Mutating a minibinder against a bacterial lipoyl-binding domain

The target is a bacterial lipoyl-binding domain-containing protein.

Target sequence: MKQPIIVPDQIMPKPMPWRNCECMKQPVDLAAKKGTLTWLTEIGETFEKGTVICEGEADKKTVEITAPCSGKLVEKVIDDECVFQAGDILGYIEN

Starting minibinder: GEIDFDRLYEASRGDEDAYTDQVEYRLYKRKEEDKLRARRAIERFRDSELFSRIAARSSRARKRLERIFRRVLRDQ

All structures and outcomes described here are computed predictions, and none comes from an experiment.

Round 1 makes four mutations in the binder: D21A, Y25F, R60E and R64N. In helix 2, D21 forms a salt bridge with target K14, and Y25 rests against target W18. In helix 5, R60 and R64 both touch target L40, while R60 hydrogen-bonds to the backbone of target V52 and R64 pairs with target E55. Predicted affinity decreases sharply, and the variant cannot be placed reliably on the target. Removing two salt bridges and reversing a charge is a plausible cause, though no single mutation can be blamed.

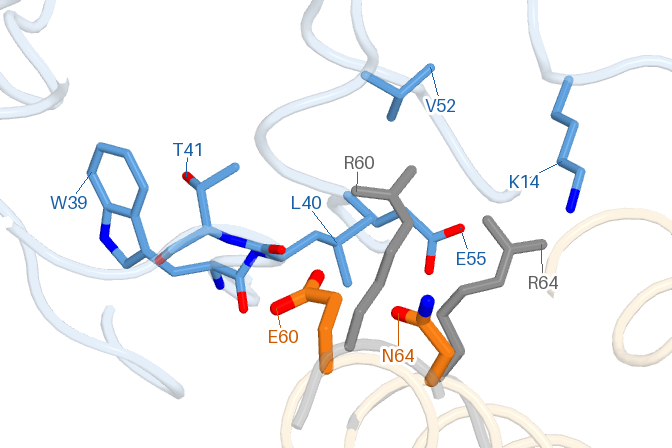
R64N and R60E, laid onto the earlier pose near target K14, L40, V52 and E55, with old side chains gray, new ones orange and target residues blue. Here and below, any dashes link polar atoms that lie close in one sampled model; the description keeps to bonds found in a majority of the models.

Round 2 returns to the starting design with D21A, E24D, R60L and R71K. Besides the contacts of D21 and R60, this involves E24, which lies against target W18, and R71, which touches target E57 and hydrogen-bonds to target T62. The set is predicted to be strongly deleterious. No dependable binding mode emerges, perhaps because even the two mutations that preserve charge shorten the reach of their side chains.

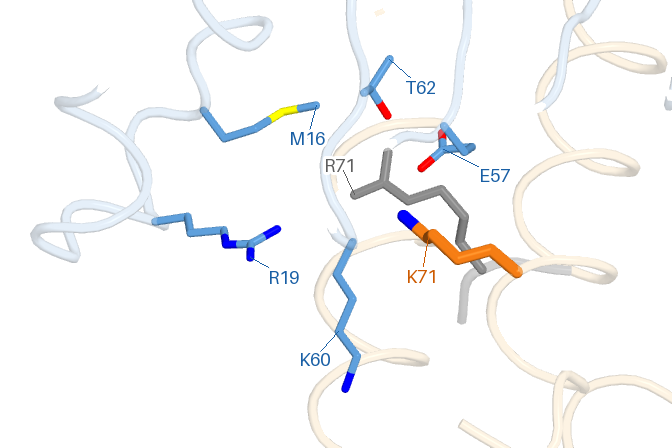
R71K beside target E57, K60 and T62.

Round 3 tries D21Q alone, replacing the binder's partner for target K14 with a neutral amide. The variant is predicted to bind worse. Q21 only grazes target P15, P17 and W18, and the salt bridge is gone, which suggests that the negative charge matters here.

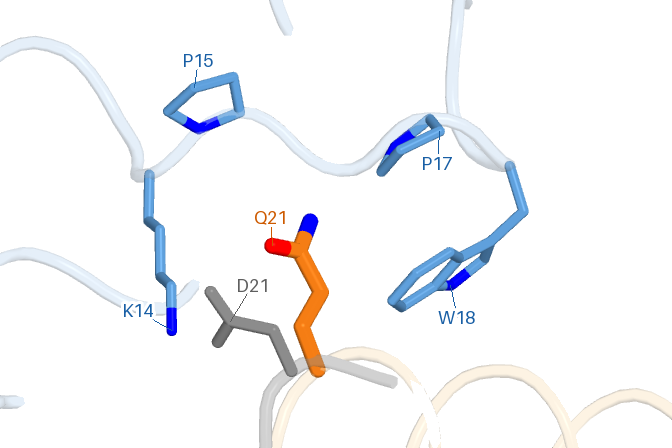
D21Q with target K14, P15, P17 and W18.

Round 4 replaces four binder arginines through R60I, R67L, R71H and R74P. R60 lies on target L40, R67 runs along target T38, G56 and E57, and R71 and R74 both meet E57, the latter through a salt bridge. The change is computed to be highly unfavorable and leaves no trustworthy model of the complex. This acidic surface probably needs the arginines' combination of length and positive charge.

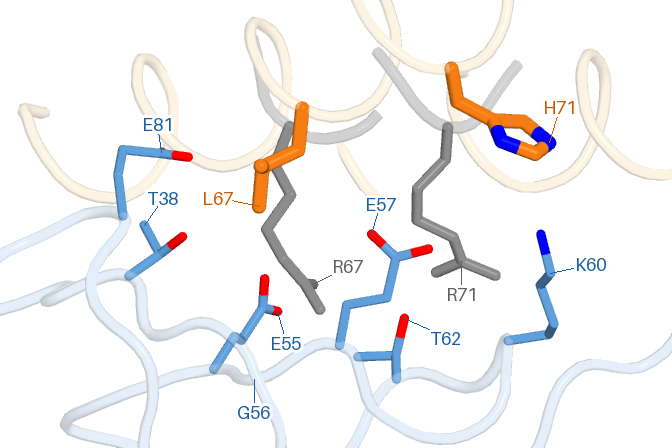
R67L and R71H, laid onto the earlier pose near target T38, E55, E57 and T62.

Round 5 introduces E24M, where the binder's glutamate leans on target W18. The mutation is expected to hurt, so the starting design remains the running best. M24 touches both M16 and W18 of the target, and these contacts do not explain the loss.

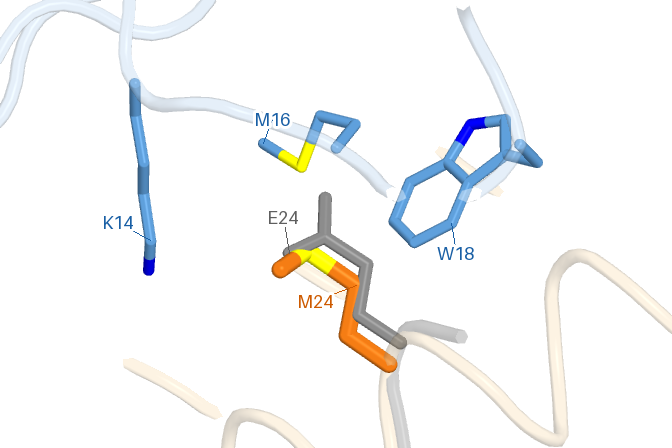
E24M near target K14, M16 and W18.

Round 6 makes D47R in binder helix 3, at a position with no lasting target contact. Predicted affinity increases, and the variant becomes the running best. R47 also stays clear of the target, although binder R67 gains a hydrogen bond to the backbone of target L37. The effect is presumably indirect: a more positive binder may suit a target rich in acidic residues.

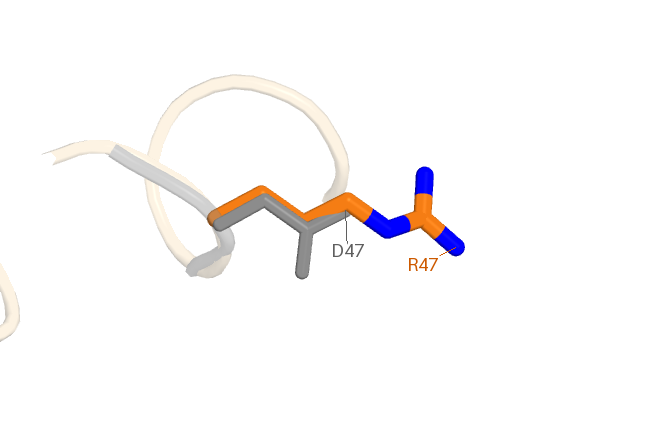
D47R, with no target residue close enough to draw.

Round 7 adds D6E, T20V, K31R and A56R, at binder positions in helices 1, 2 and 4 that do not steadily touch the target. This variant is predicted to bind much worse and is dropped. The new residues make no steady contacts either. Binder R64 gains packing against target E55, but binder R67 loses contacts with target T36 and T38, and binder R71 approaches the like-charged target R19. The mutations may together shift how helix 5 is presented.

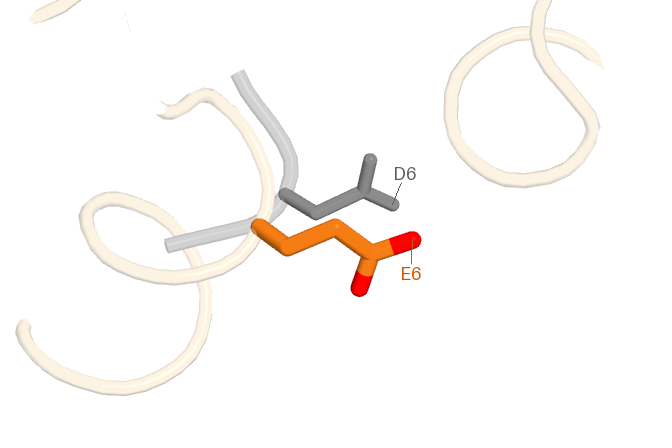
D6E, with no target residue in drawing range.

Round 8 tests S59F in binder helix 5, where the serine hydrogen-bonds to target E42. The mutation is predicted to be beneficial and joins D47R in the running best. F59 spreads across target L40, T41 and E42, and binder R64 and R67 gain contacts with target E55, including a salt bridge from R67. The broader packing appears to outweigh lost polar interactions, among them the salt bridge from binder K63 to target E42.

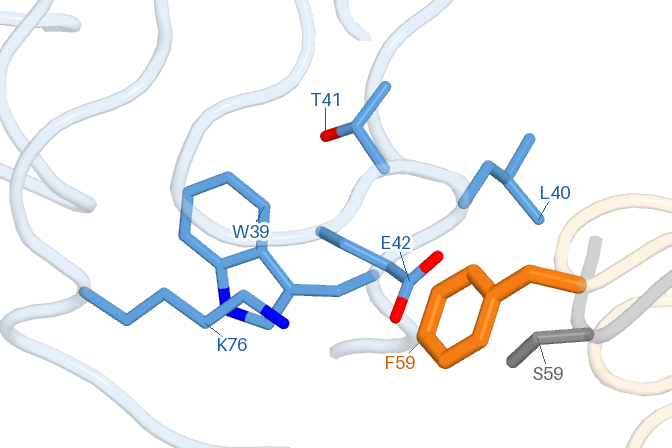
S59F beside target L40, T41 and E42.

Round 9 makes S12A in binder helix 1, where the serine has no regular partner on the target. It is predicted to be neutral and is not kept. Alanine has no partner either, so the hydroxyl seems dispensable.

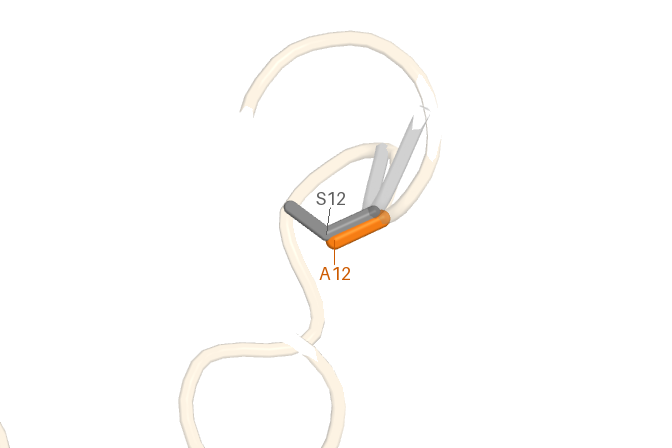
S12A, with no target residue near enough to show.

Round 10 tries F59R, exchanging the ring that covers target L40, T41 and E42 for a positive side chain. Predicted affinity decreases steeply. R59 touches only target E42, and binder R70 loses its packing against target E81. Despite the nearby acid, this site seems to reward a broad nonpolar surface more than a complementary charge.

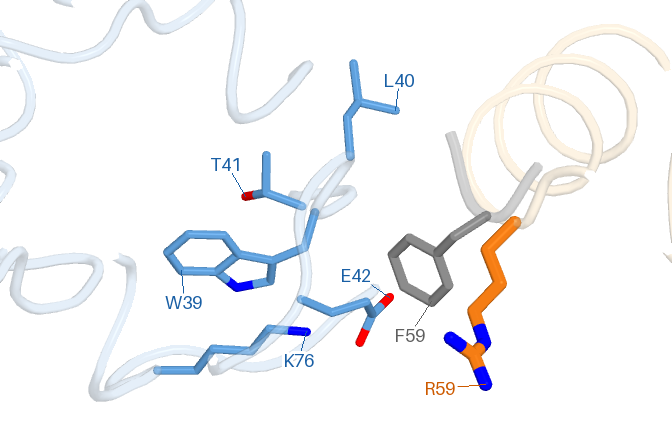
F59R beside target L40, T41 and E42.

Round 11 combines Y25R, K63L, R67Y and R71G. Binder Y25 sits against target W18, while K63 hydrogen-bonds to the backbone of target W39 and pairs with target D80. Binder R67 pairs with target E55 and E57, and R71 hydrogen-bonds to target K60 and T62. The combination is expected to hurt badly, and its position on the target is uncertain. Stripping three positive side chains from helix 5 probably dismantles much of its polar network.

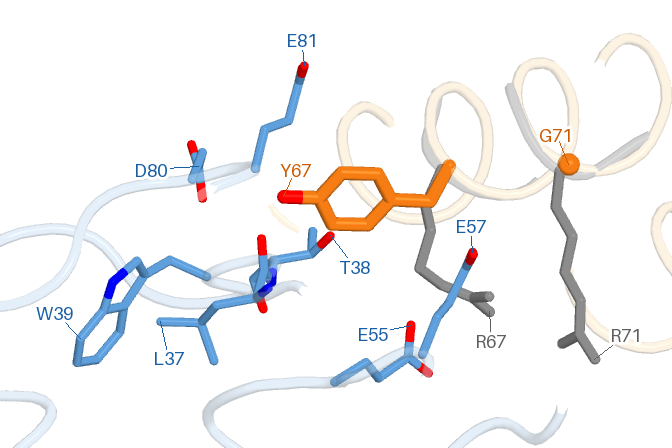
R67Y and R71G, laid onto the earlier pose near target T38, E55 and E57.

Round 12 brings in D21E, Y25I, F59L and R64Y. The original residues meet the target at K14, at W18, along L40 to E42, and at L40 and E55, respectively. The result is computed to be very unfavorable, with no convincing docked arrangement. Losing two aromatic rings at their sites and the salt bridge of binder R64 could each contribute.

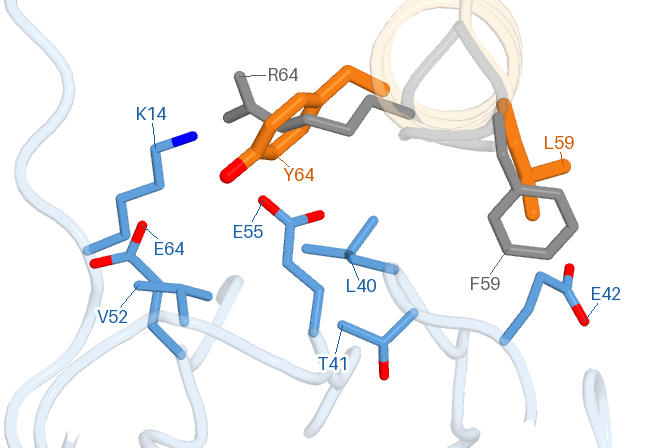
R64Y and F59L near target K14, L40, E42 and E55.

Round 13 takes D6E on its own, at a helix 1 position without steady target contact. Predicted affinity is essentially unchanged, and the running best keeps D6. The glutamate also stays off the target, so this mutation alone is unlikely to account for round 7.

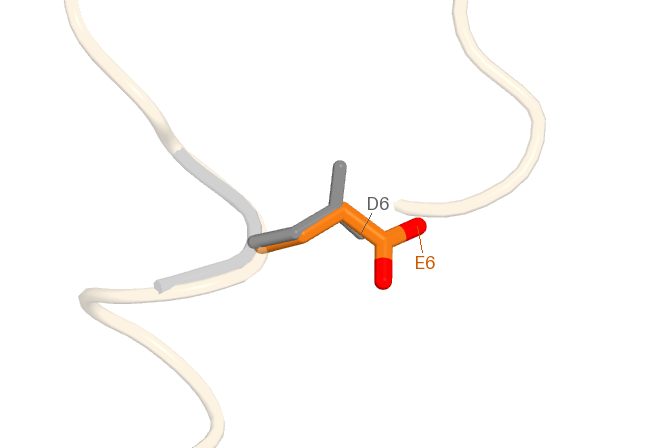
D6E, with no target residue close enough to appear.

Round 14 makes D21W, R67D, R70K and R71N. Binder D21, R67 and R70 form salt bridges with the target, to K14, to E55 and E57, and to E81, respectively, while R71 hydrogen-bonds to target K60 and T62. The variant is predicted to bind far worse, and its contacts cannot be assigned with confidence. An aspartate facing two target glutamates is likely to be repelled, and target K14 again loses its acidic partner.

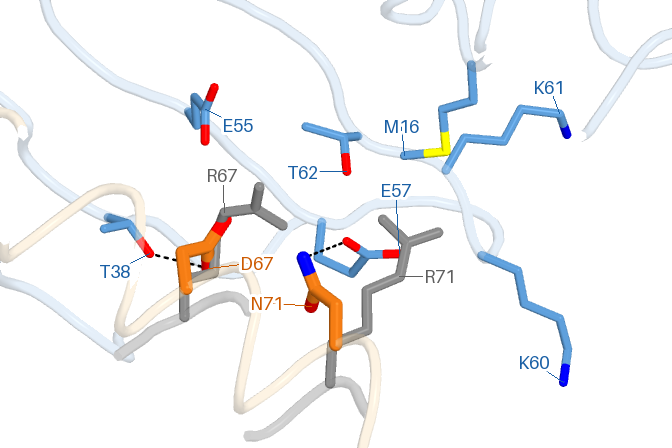
R67D and R71N near target E55, E57, K60 and T62.

Round 15 combines D15N, T20V, Y28H and S52A. Of these binder residues, only Y28 steadily touches the target, at W18. The set is computed to be favorable, and all four mutations enter the running best. H28 keeps a ring against target W18, the other three remain out of contact, and binder R67 gains packing against target T62. Removing a negative charge or stabilizing helix 4 with alanine might help, but the contributions cannot be separated.

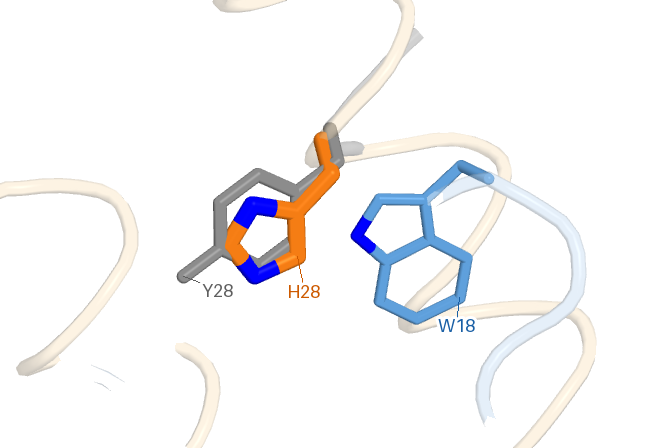
Y28H with target W18.

Round 16 introduces E24P, where the binder's glutamate now touches target M16 and W18. The mutation is predicted to be severely deleterious. P24 retains only the W18 contact. Proline lacks the amide hydrogen needed within a helix and may distort helix 2, and since methionine also scored poorly here, the glutamate's charge may matter as well.

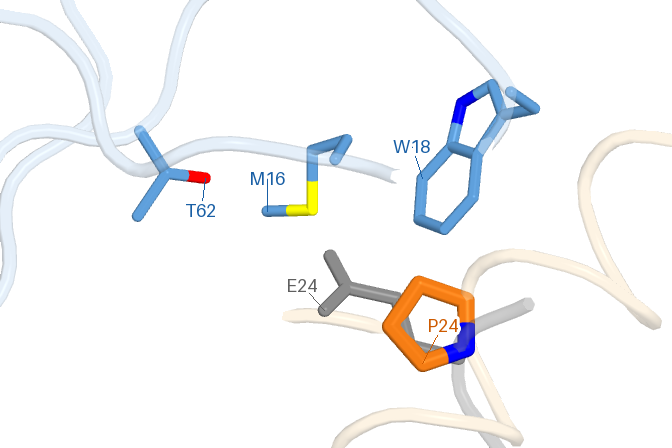
E24P near target M16, W18 and T62.

Round 17 tests A56R alone, at a position in binder helix 4 with no persistent target contact. It is expected neither to help nor to hurt, and is not kept. R56 likewise finds no partner. Of the round 7 mutations, only K31R has not reappeared harmlessly, which makes it a suspect, although a combined effect or the different background could also be responsible.

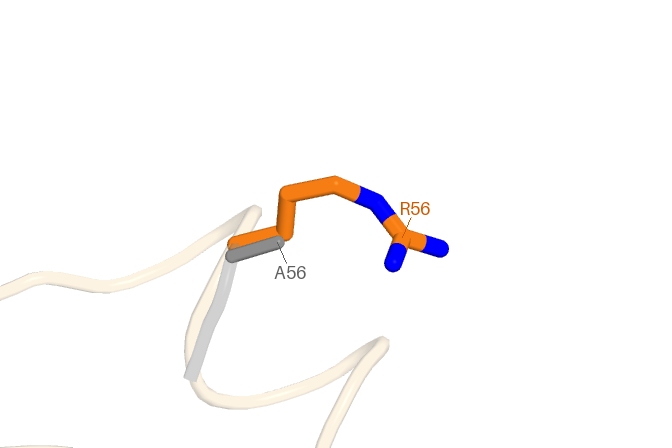
A56R, with no target residue near enough to draw.

The best design overall comes from round 15 and carries D15N, T20V, Y28H, D47R, S52A and S59F. It is predicted to bind far better than the starting design, and its interface is modelled with confidence.

Final minibinder: GEIDFDRLYEASRGNEDAYVDQVEYRLHKRKEEDKLRARRAIERFRRSELFARIAARSFRARKRLERIFRRVLRDQ

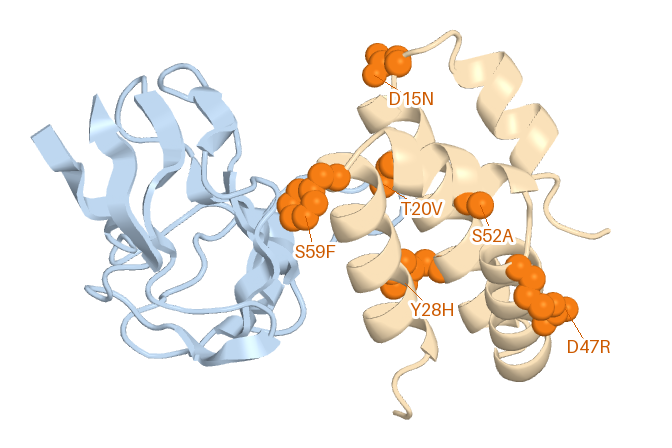
The whole final complex, with the target pale blue, the binder pale orange and the side chains that differ from the start as orange spheres.

Against this target, the predictions favor long, positive side chains along helix 5 and just beyond it. Binder K63 pairs with target D80, R64 and R67 with target E55, R70 with target E81, and R71 and R74 with target E57, while R60 reaches target L40 and the backbone of V52. These residues are mutated only in groups, so their individual importance is uncertain. At binder position 59, phenylalanine lying across target L40 to E42 is preferred to serine or arginine.

On helix 2, the predictions favor aspartate at 21 to meet target K14, and glutamate at 24 with rings at 25 and 28 to meet target W18. Away from the interface, arginine is preferred to aspartate at 47, although added positive charge makes no clear difference at 56. The changes to avoid are neutralizing D21, putting methionine or proline at 24, giving up the ring at 59, and replacing several interface residues at once, particularly the basic ones of helix 5.